Researcher: The binder covers a surface of helices, strands and adjoining loops on Prp, the ribosomal processing cysteine protease of Bacillales.

The target sequence is: MIQVTIYRNDNRITAFKLSGHADSGPYGYDLVCAGVSAVSIGTVNAVMTLCDADLQIEQGEDGGYLYVQIPTNAVDNIEQVQLLFEGMLVSLQSIESEYGEFIKIRTL

The starting minibinder, of 92 residues, is: SRALRELFRRALQLVLDGLTGKISFEEFMRRAAEIYREFRERLEEAGKEEAVERLDSRYEAIRELAEEGASPVDVIIKLFYLFAFAYEYLQQ

The predicted pose of the binder on its target:
């Protein structure tokens, strides 16, 4: 099961966490993993390219998760960064609506 | 730094090109080796010897999986995590 956690403060996305895509699964699972990875990685790339933002990247000691955080001192282009991450969430929710047995999204 | 950010951007773009099929898996692996060497060099210059050892061990394991016929998607995702590992240690 792919787990996506969206972290918010004052209605703004501050971080997201991705895990579970290294697990074995049926054929459809590999396709969902590729799609989720493309959307999430593509969004990180877009933010860094278009908004010139330094995102903080962290993974667990065993490589079990990816955690991406907007630094607290990222003051330029905050609205554009938010739009891109909200777009990421919309795309992931569309995948979840069709493949809910493979991906779950929660907001903290 | 700006140079570190650009290296990671190149790594992210490479992963996307591999996942979307814009480049072949063989070409992806060739370019991934270049990115790995660039991250490795930076980790060495930063004195991160344990991270270099971990990077090398994980990279070799992933290459072996690819040679054994592991799914290209699985290999590409594992290499993304390897590059993210290197980036994390260079941000410290």
């Amino acid at each position: 099961m792919i787990q996506v956690t969206i972290y918010r403060n004052d209605n703004r996305i501050t971080a997201f966490k991705l895990s579970g895509h290294a697990d074995s699964g049926p054929y459809g699972y590999d396709l969902v993993c590729a799609g989720v990875s493309a959307v999430s990685i593509g969004t990180v790339n877009a933010v860094m390219t278009l908004c010139d933002a330094d995102l903080q990247i962290e993974q667990g000691e065993d490589g079990g998760y990816l955690y991406v955080q907007i630094p607290t001192n990222a003051v330029d282009n905050i609205e554009q960064v938010q739009l891109l991450f909200e777009g990421m969430l919309v795309s992931l929710q569309s995948i979840e609506s069709e493949y809910g047995e493979f991906i779950k999204i929660r907001t903290l | 730094s700006r140079a570190l950010r650009e290296l990671f951007r190149r790594a992210l773009q490479l992963v996307l090109d591999g996942l979307t099929g814009k480049i072949s898996f063989e070409e992806f692996m060739r370019r991934a080796a270049e990115i790995y060497r660039e991250f490795r060099e930076r980790l060495e210059e930063a004195g991160k010897e344990e991270a270099v050892e971990r990077l090398d061990s994980r990279y070799e394991a992933i290459r072996e999986l690819a040679e054994e016929g592991a799914s290209p998607v699985d290999v590409i995702i594992k290499l993304f995590y390897l590059f993210a590992f290197a980036y994390e240690y260079l941000q410290q």

How do they meet?

Modeller: Mainly through binder helices 1 and 4. However believable they seem, these structures and binding effects are computed, not measured. Each variant is built on the best design so far, the incumbent, and compared with it.

Researcher: In binder helix 4, take Tyr81 to Phe with Phe85 to Val. Tyr81 hydrogen-bonds to target His21 and Gln59 and also contacts Tyr65 and Leu66; Phe85 grazes Gln59.

Modeller: The variant ranks worse and has no reliable pose. Losing the tyrosine hydroxyl may matter, but either change could be responsible.

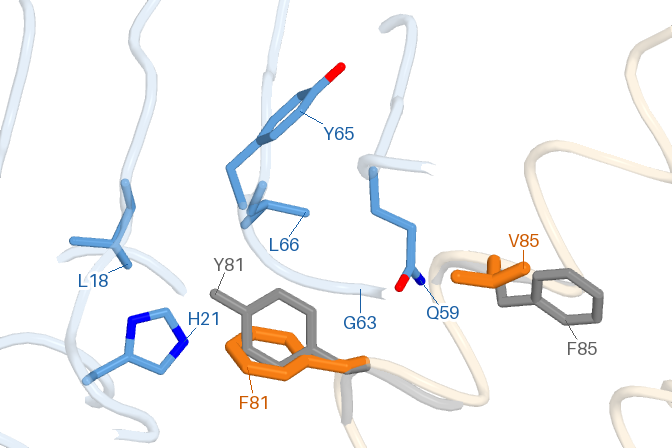
Binder Tyr81 to Phe and Phe85 to Val are overlaid on the earlier pose, old side chains gray and new orange, with target residues including His21 and Gln59 blue. Here and below, any dashes link polar atoms that lie close in one sampled model; the text counts only contacts that most of the models share.

Researcher: What about Phe8 to Pro with Arg9 to Ser, in helix 1? Phe8 rests against target Met48 and Ile57, and Arg9 against target Thr49.

Modeller: Predicted affinity decreases. The new contacts are uncertain, though proline plausibly disturbs the helix, and both replacements offer less surface for packing.

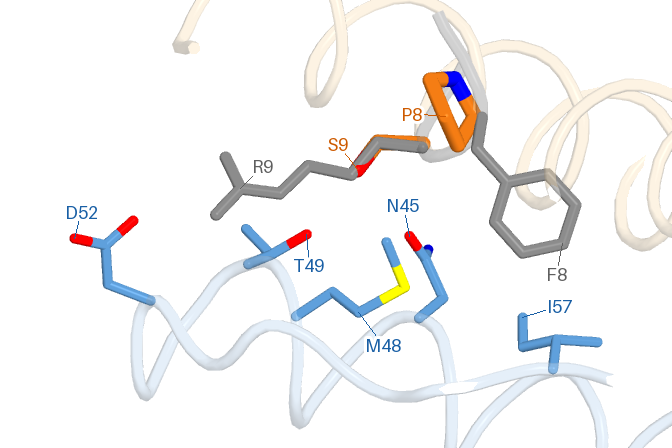
Binder Phe8 to Pro and Arg9 to Ser appear with target Met48, Thr49 and Ile57.

Researcher: And Leu16 to Ile with Ile77 to Ala? Leu16, in helix 1, covers target Ala38, Ile41 and Gly42; Ile77, in helix 4, meets target Ser37.

Modeller: The pair is predicted to be deleterious, with no dependable placement. Isoleucine's branching may fit poorly, or alanine may leave a gap.

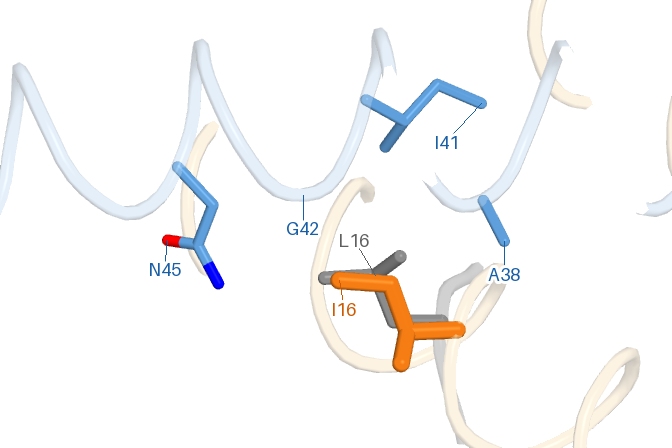
Binder Leu16 to Ile is shown with target Ala38, Ile41 and Gly42.

Researcher: Consider Arg5 to Asn with Ala84 to Met. Arg5, in helix 1, lies against target Met48 and forms salt bridges with Asp52 and Asp54. Ala84, in helix 4, brushes target Ile57, Gln59 and Leu66.

Modeller: By the model, this is less likely to bind, and its pose is unresolved. Asparagine may be too short to reach the aspartates, or methionine may crowd the strands.

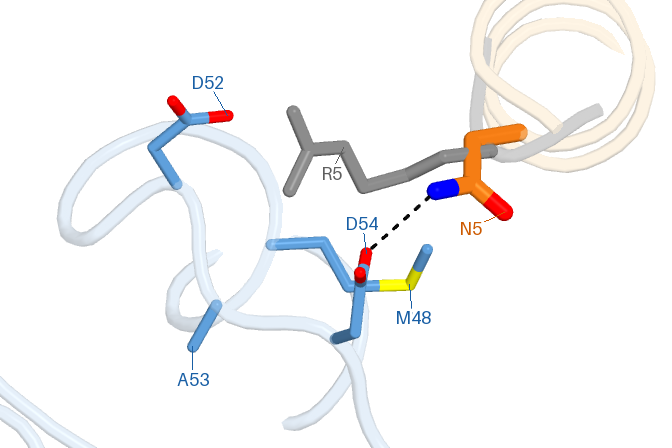
Binder Arg5 to Asn appears with target Met48, Asp52 and Asp54.

Researcher: What of Gln13 to Thr with Leu16 to Arg? Gln13, in helix 1, hydrogen-bonds to target Asn45, beside the patch that binder Leu16 covers.

Modeller: It ranks worse, without a trustworthy pose. A charge probably suits that nonpolar patch poorly, although the Gln13 change could also contribute.

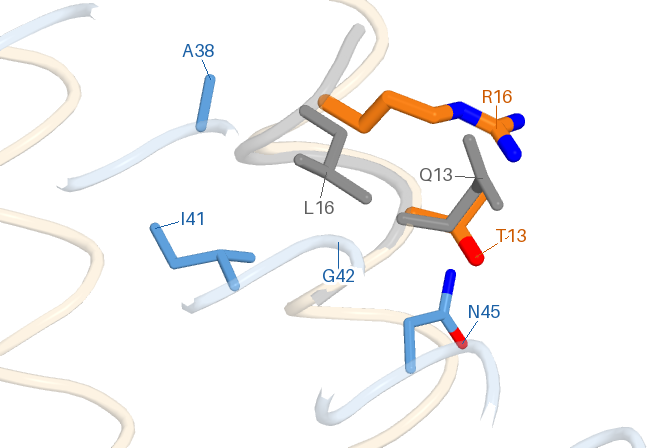
Binder Gln13 to Thr and Leu16 to Arg appear with target Ala38, Ile41 and Asn45.

Researcher: And Phe85 to Ser alone, where the ring just reaches target Gln59?

Modeller: Predicted affinity falls, and the binder's position is unclear. So faint a contact doesn't explain that; perhaps the ring supports the binder's own fold. The earlier loss therefore cannot simply be assigned to Tyr81 to Phe.

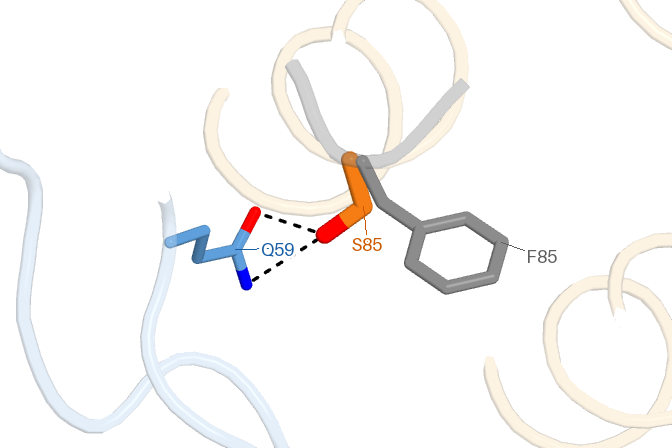
Binder Phe85 to Ser is shown with target Gln59.

Researcher: Take Val73 to Ile with Tyr81 to Ile. Val73, in helix 4, touches target Ala34, while Tyr81 sits among target His21, Gln59, Tyr65 and Leu66.

Modeller: This is predicted to be deleterious. No clear pose emerges; isoleucine's shape could be awkward at either site.

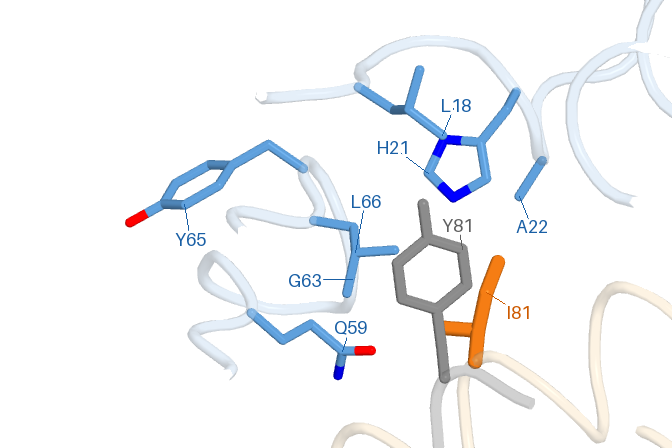
Binder Tyr81 to Ile appears with target His21, Gln59, Tyr65 and Leu66.

Researcher: How about Phe8 to Leu with Phe80 to Trp? Phe8 contacts target Met48 and Ile57; Phe80, in helix 4, contacts target Ile41 and Leu66.

Modeller: The variant ranks worse, and its contacts are uncertain. Both sites stay hydrophobic, which suggests that size or shape matters in at least one.

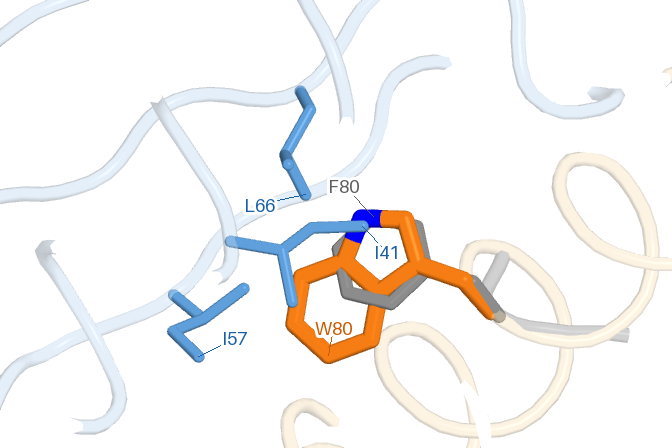
Binder Phe80 to Trp is shown with target Ile41, Ile57 and Leu66.

Researcher: And Glu88 to Gln? This helix 4 glutamate lies along target Ile57 and Glu58 and hydrogen-bonds to the backbone of Gln59.

Modeller: Predicted affinity increases, making this the incumbent. Glutamine keeps the same contacts, so the likely gain is relief from charge repulsion beside target Glu58.

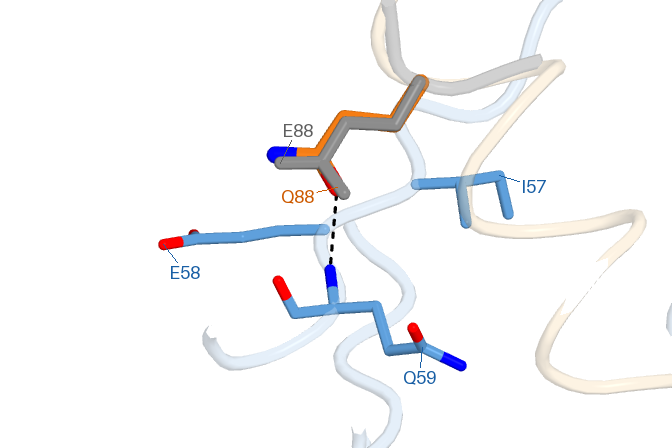
Binder Glu88 to Gln appears with target Ile57, Glu58 and Gln59.

Researcher: What about Asp74 to Glu with Tyr81 to Gly, both in helix 4? Asp74 has no lasting target contact. In this incumbent, Tyr81 touches target Gln59 and Leu66, with a backbone hydrogen bond to Gln59.

Modeller: The pair is predicted to be beneficial, and both changes carry forward. Glu74 reaches target Ser24, while Gly81 only skims target Gln59. That glutamine gains packing from binder Phe85 and loses a hydrogen bond from binder Arg58. Glutamate's longer reach may help, or removing the ring may let the helix settle; neither change is isolated.

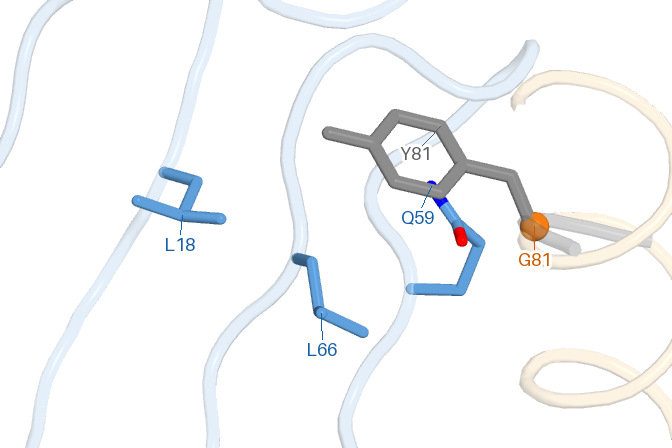
Binder Tyr81 to Gly is shown with target Leu18, Gln59 and Leu66.

Researcher: Consider Arg9 to Tyr. The arginine now rests on target Met48 and Thr49 and hydrogen-bonds to the latter.

Modeller: It ranks far worse, with no credible pose. A rigid ring probably cannot reproduce arginine's combination of flexible packing and hydrogen bonding.

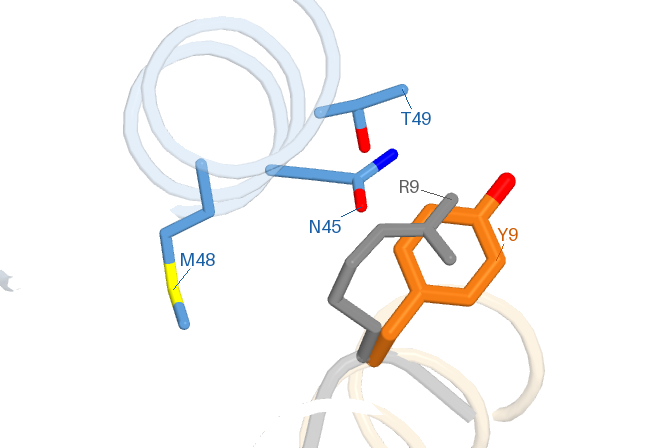
Binder Arg9 to Tyr appears with target Asn45, Met48 and Thr49.

Researcher: And Phe80 to Val, replacing the ring against target Ile41 and Leu66?

Modeller: The model makes this less likely to bind. Valine keeps Ile41 but trades Leu66 for target Tyr65. Binder Arg9 and Ile77 lose some packing, and binder Glu74 approaches the like-charged target Asp23, although binder Arg58 regains its hydrogen bond. The smaller side chain seems to shift how the binder sits.

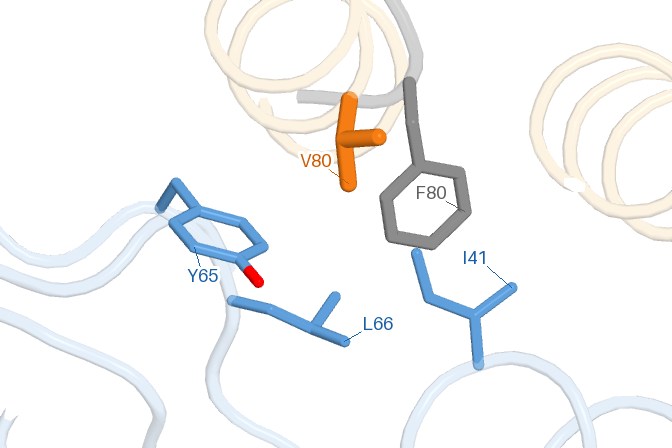
Binder Phe80 to Val is shown with target Ile41, Tyr65 and Leu66.

Researcher: Take Leu19 to His with Gly81 to Val. Leu19, in helix 1, covers target Ala34 and Ser37; Gly81 grazes target Gln59.

Modeller: Predicted affinity decreases sharply. Histidine keeps leucine's partners, valine meets target Gln59 and Gly63, and binder Arg9 loses its packing against target Thr49. Those contacts hardly explain so large a drop. Burying a polar ring or crowding position 81 might.

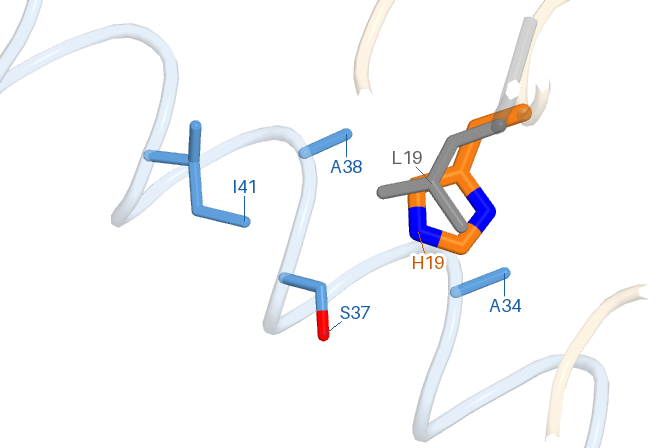
Binder Leu19 to His appears with target Ala34, Ser37, Ala38 and Ile41.

Researcher: What of Lys78 to Phe with Gly81 to Gln? Lys78, in helix 4, hydrogen-bonds to the backbone of target Ala22; Gly81 has only its faint contact.

Modeller: This ranks worse. Phe78 finds no steady partner, and Gln81 lies against target Gln59. Binder Arg9 loses its Met48 packing and Thr49 hydrogen bond, and binder Val73 leaves target Asp30. The cost could come from losing lysine's bond or from added bulk at 81.

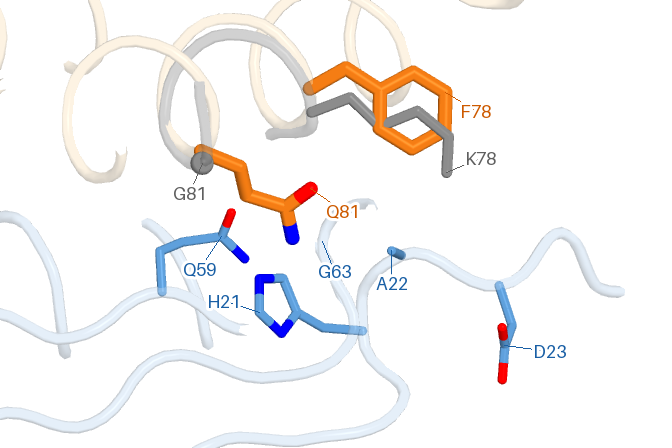
Binder Lys78 to Phe and Gly81 to Gln appear with target Ala22, Gln59 and Gly63.

Researcher: And Arg2 to Val? That arginine, early in helix 1, scarcely reaches target Asp52.

Modeller: It is predicted to be about neutral, so the incumbent stays. Valine makes no persistent target contact, and binder Arg9 slips off target Met48. Position 2 appears peripheral.

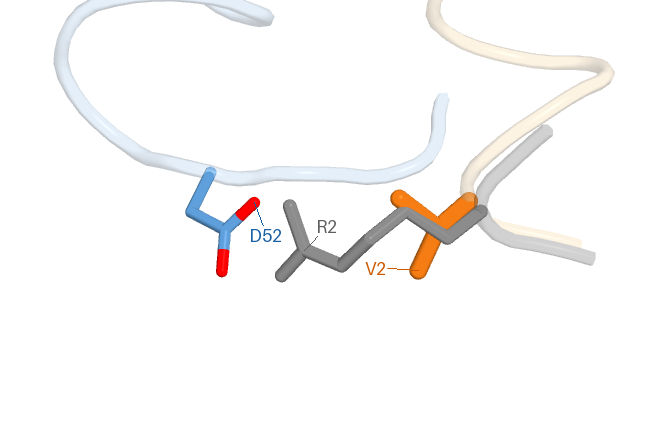
Binder Arg2 to Val is shown with target Asp52.

Researcher: How about Arg5 to His with Leu12 to Met, in helix 1? Arg5 contacts target Met48, forms salt bridges with Asp52 and Asp54, and hydrogen-bonds to the Met48 and Ala53 backbones. Leu12 sits against target Ile41, Val44 and Asn45.

Modeller: Predicted affinity increases, and both changes are kept. His5 touches target Met48 and hydrogen-bonds to Asp54, while Met12 retains leucine's partners. The salt bridges go, as do binder Arg9's contact with target Met48 and binder Gln13's bond to target Asn45, so the contacts don't explain the gain. Flexible methionine may fit more snugly, or histidine may cost less to hold still than arginine.

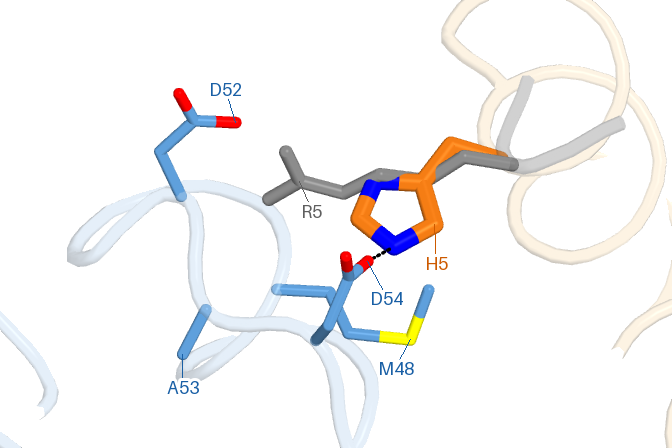
Binder Arg5 to His appears with target Met48, Asp52, Ala53 and Asp54.

Researcher: Which design is best overall?

Modeller: The one carrying Arg5 to His, Leu12 to Met, Asp74 to Glu, Tyr81 to Gly and Glu88 to Gln. It ranks far better than the start, with a confidently predicted interface.

Its sequence is: SRALHELFRRAMQLVLDGLTGKISFEEFMRRAAEIYREFRERLEEAGKEEAVERLDSRYEAIRELAEEGASPVEVIIKLFGLFAFAYQYLQQ

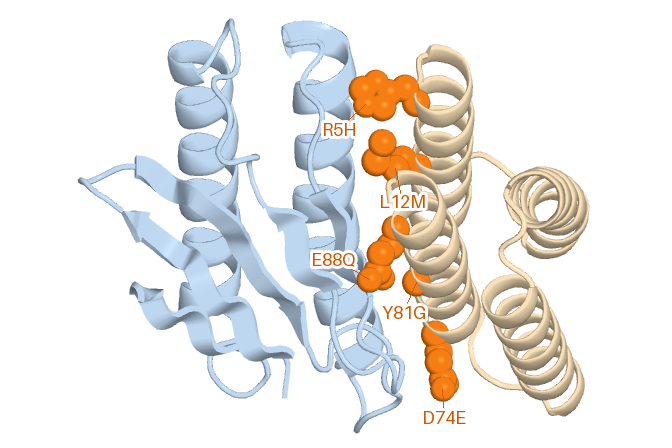
The whole final complex shows the target in pale blue and the binder in pale orange, with side chains that differ from the start as orange spheres.

Researcher: What does this target want from a binder?

Modeller: The predictions favor a hydrophobic center. Binder Phe8, Met12, Leu16 and Leu19 follow the target's helical surface from Ala34 to Met48, with binder Val73 and Ile77 alongside. Binder Phe80 spans target Ile41 and Leu66, where valine serves less well, and binder Tyr87 covers target Ile57.

Around that center they favor hydrogen bonds, from binder to target: His5 to Asp54, Arg9 to Thr49, Lys78 to the Ala22 backbone, and Gln88 and Gln91 to the backbone between Leu55 and Gln59.

Single changes give the clearest advice for the binder: keep Arg9, Phe80 and Phe85, and prefer a neutral amide to an acid at 88. Paired changes suggest, more tentatively, keeping position 81 small alongside Glu74, and avoiding proline at 8 and charged or polar side chains at 16 and 19.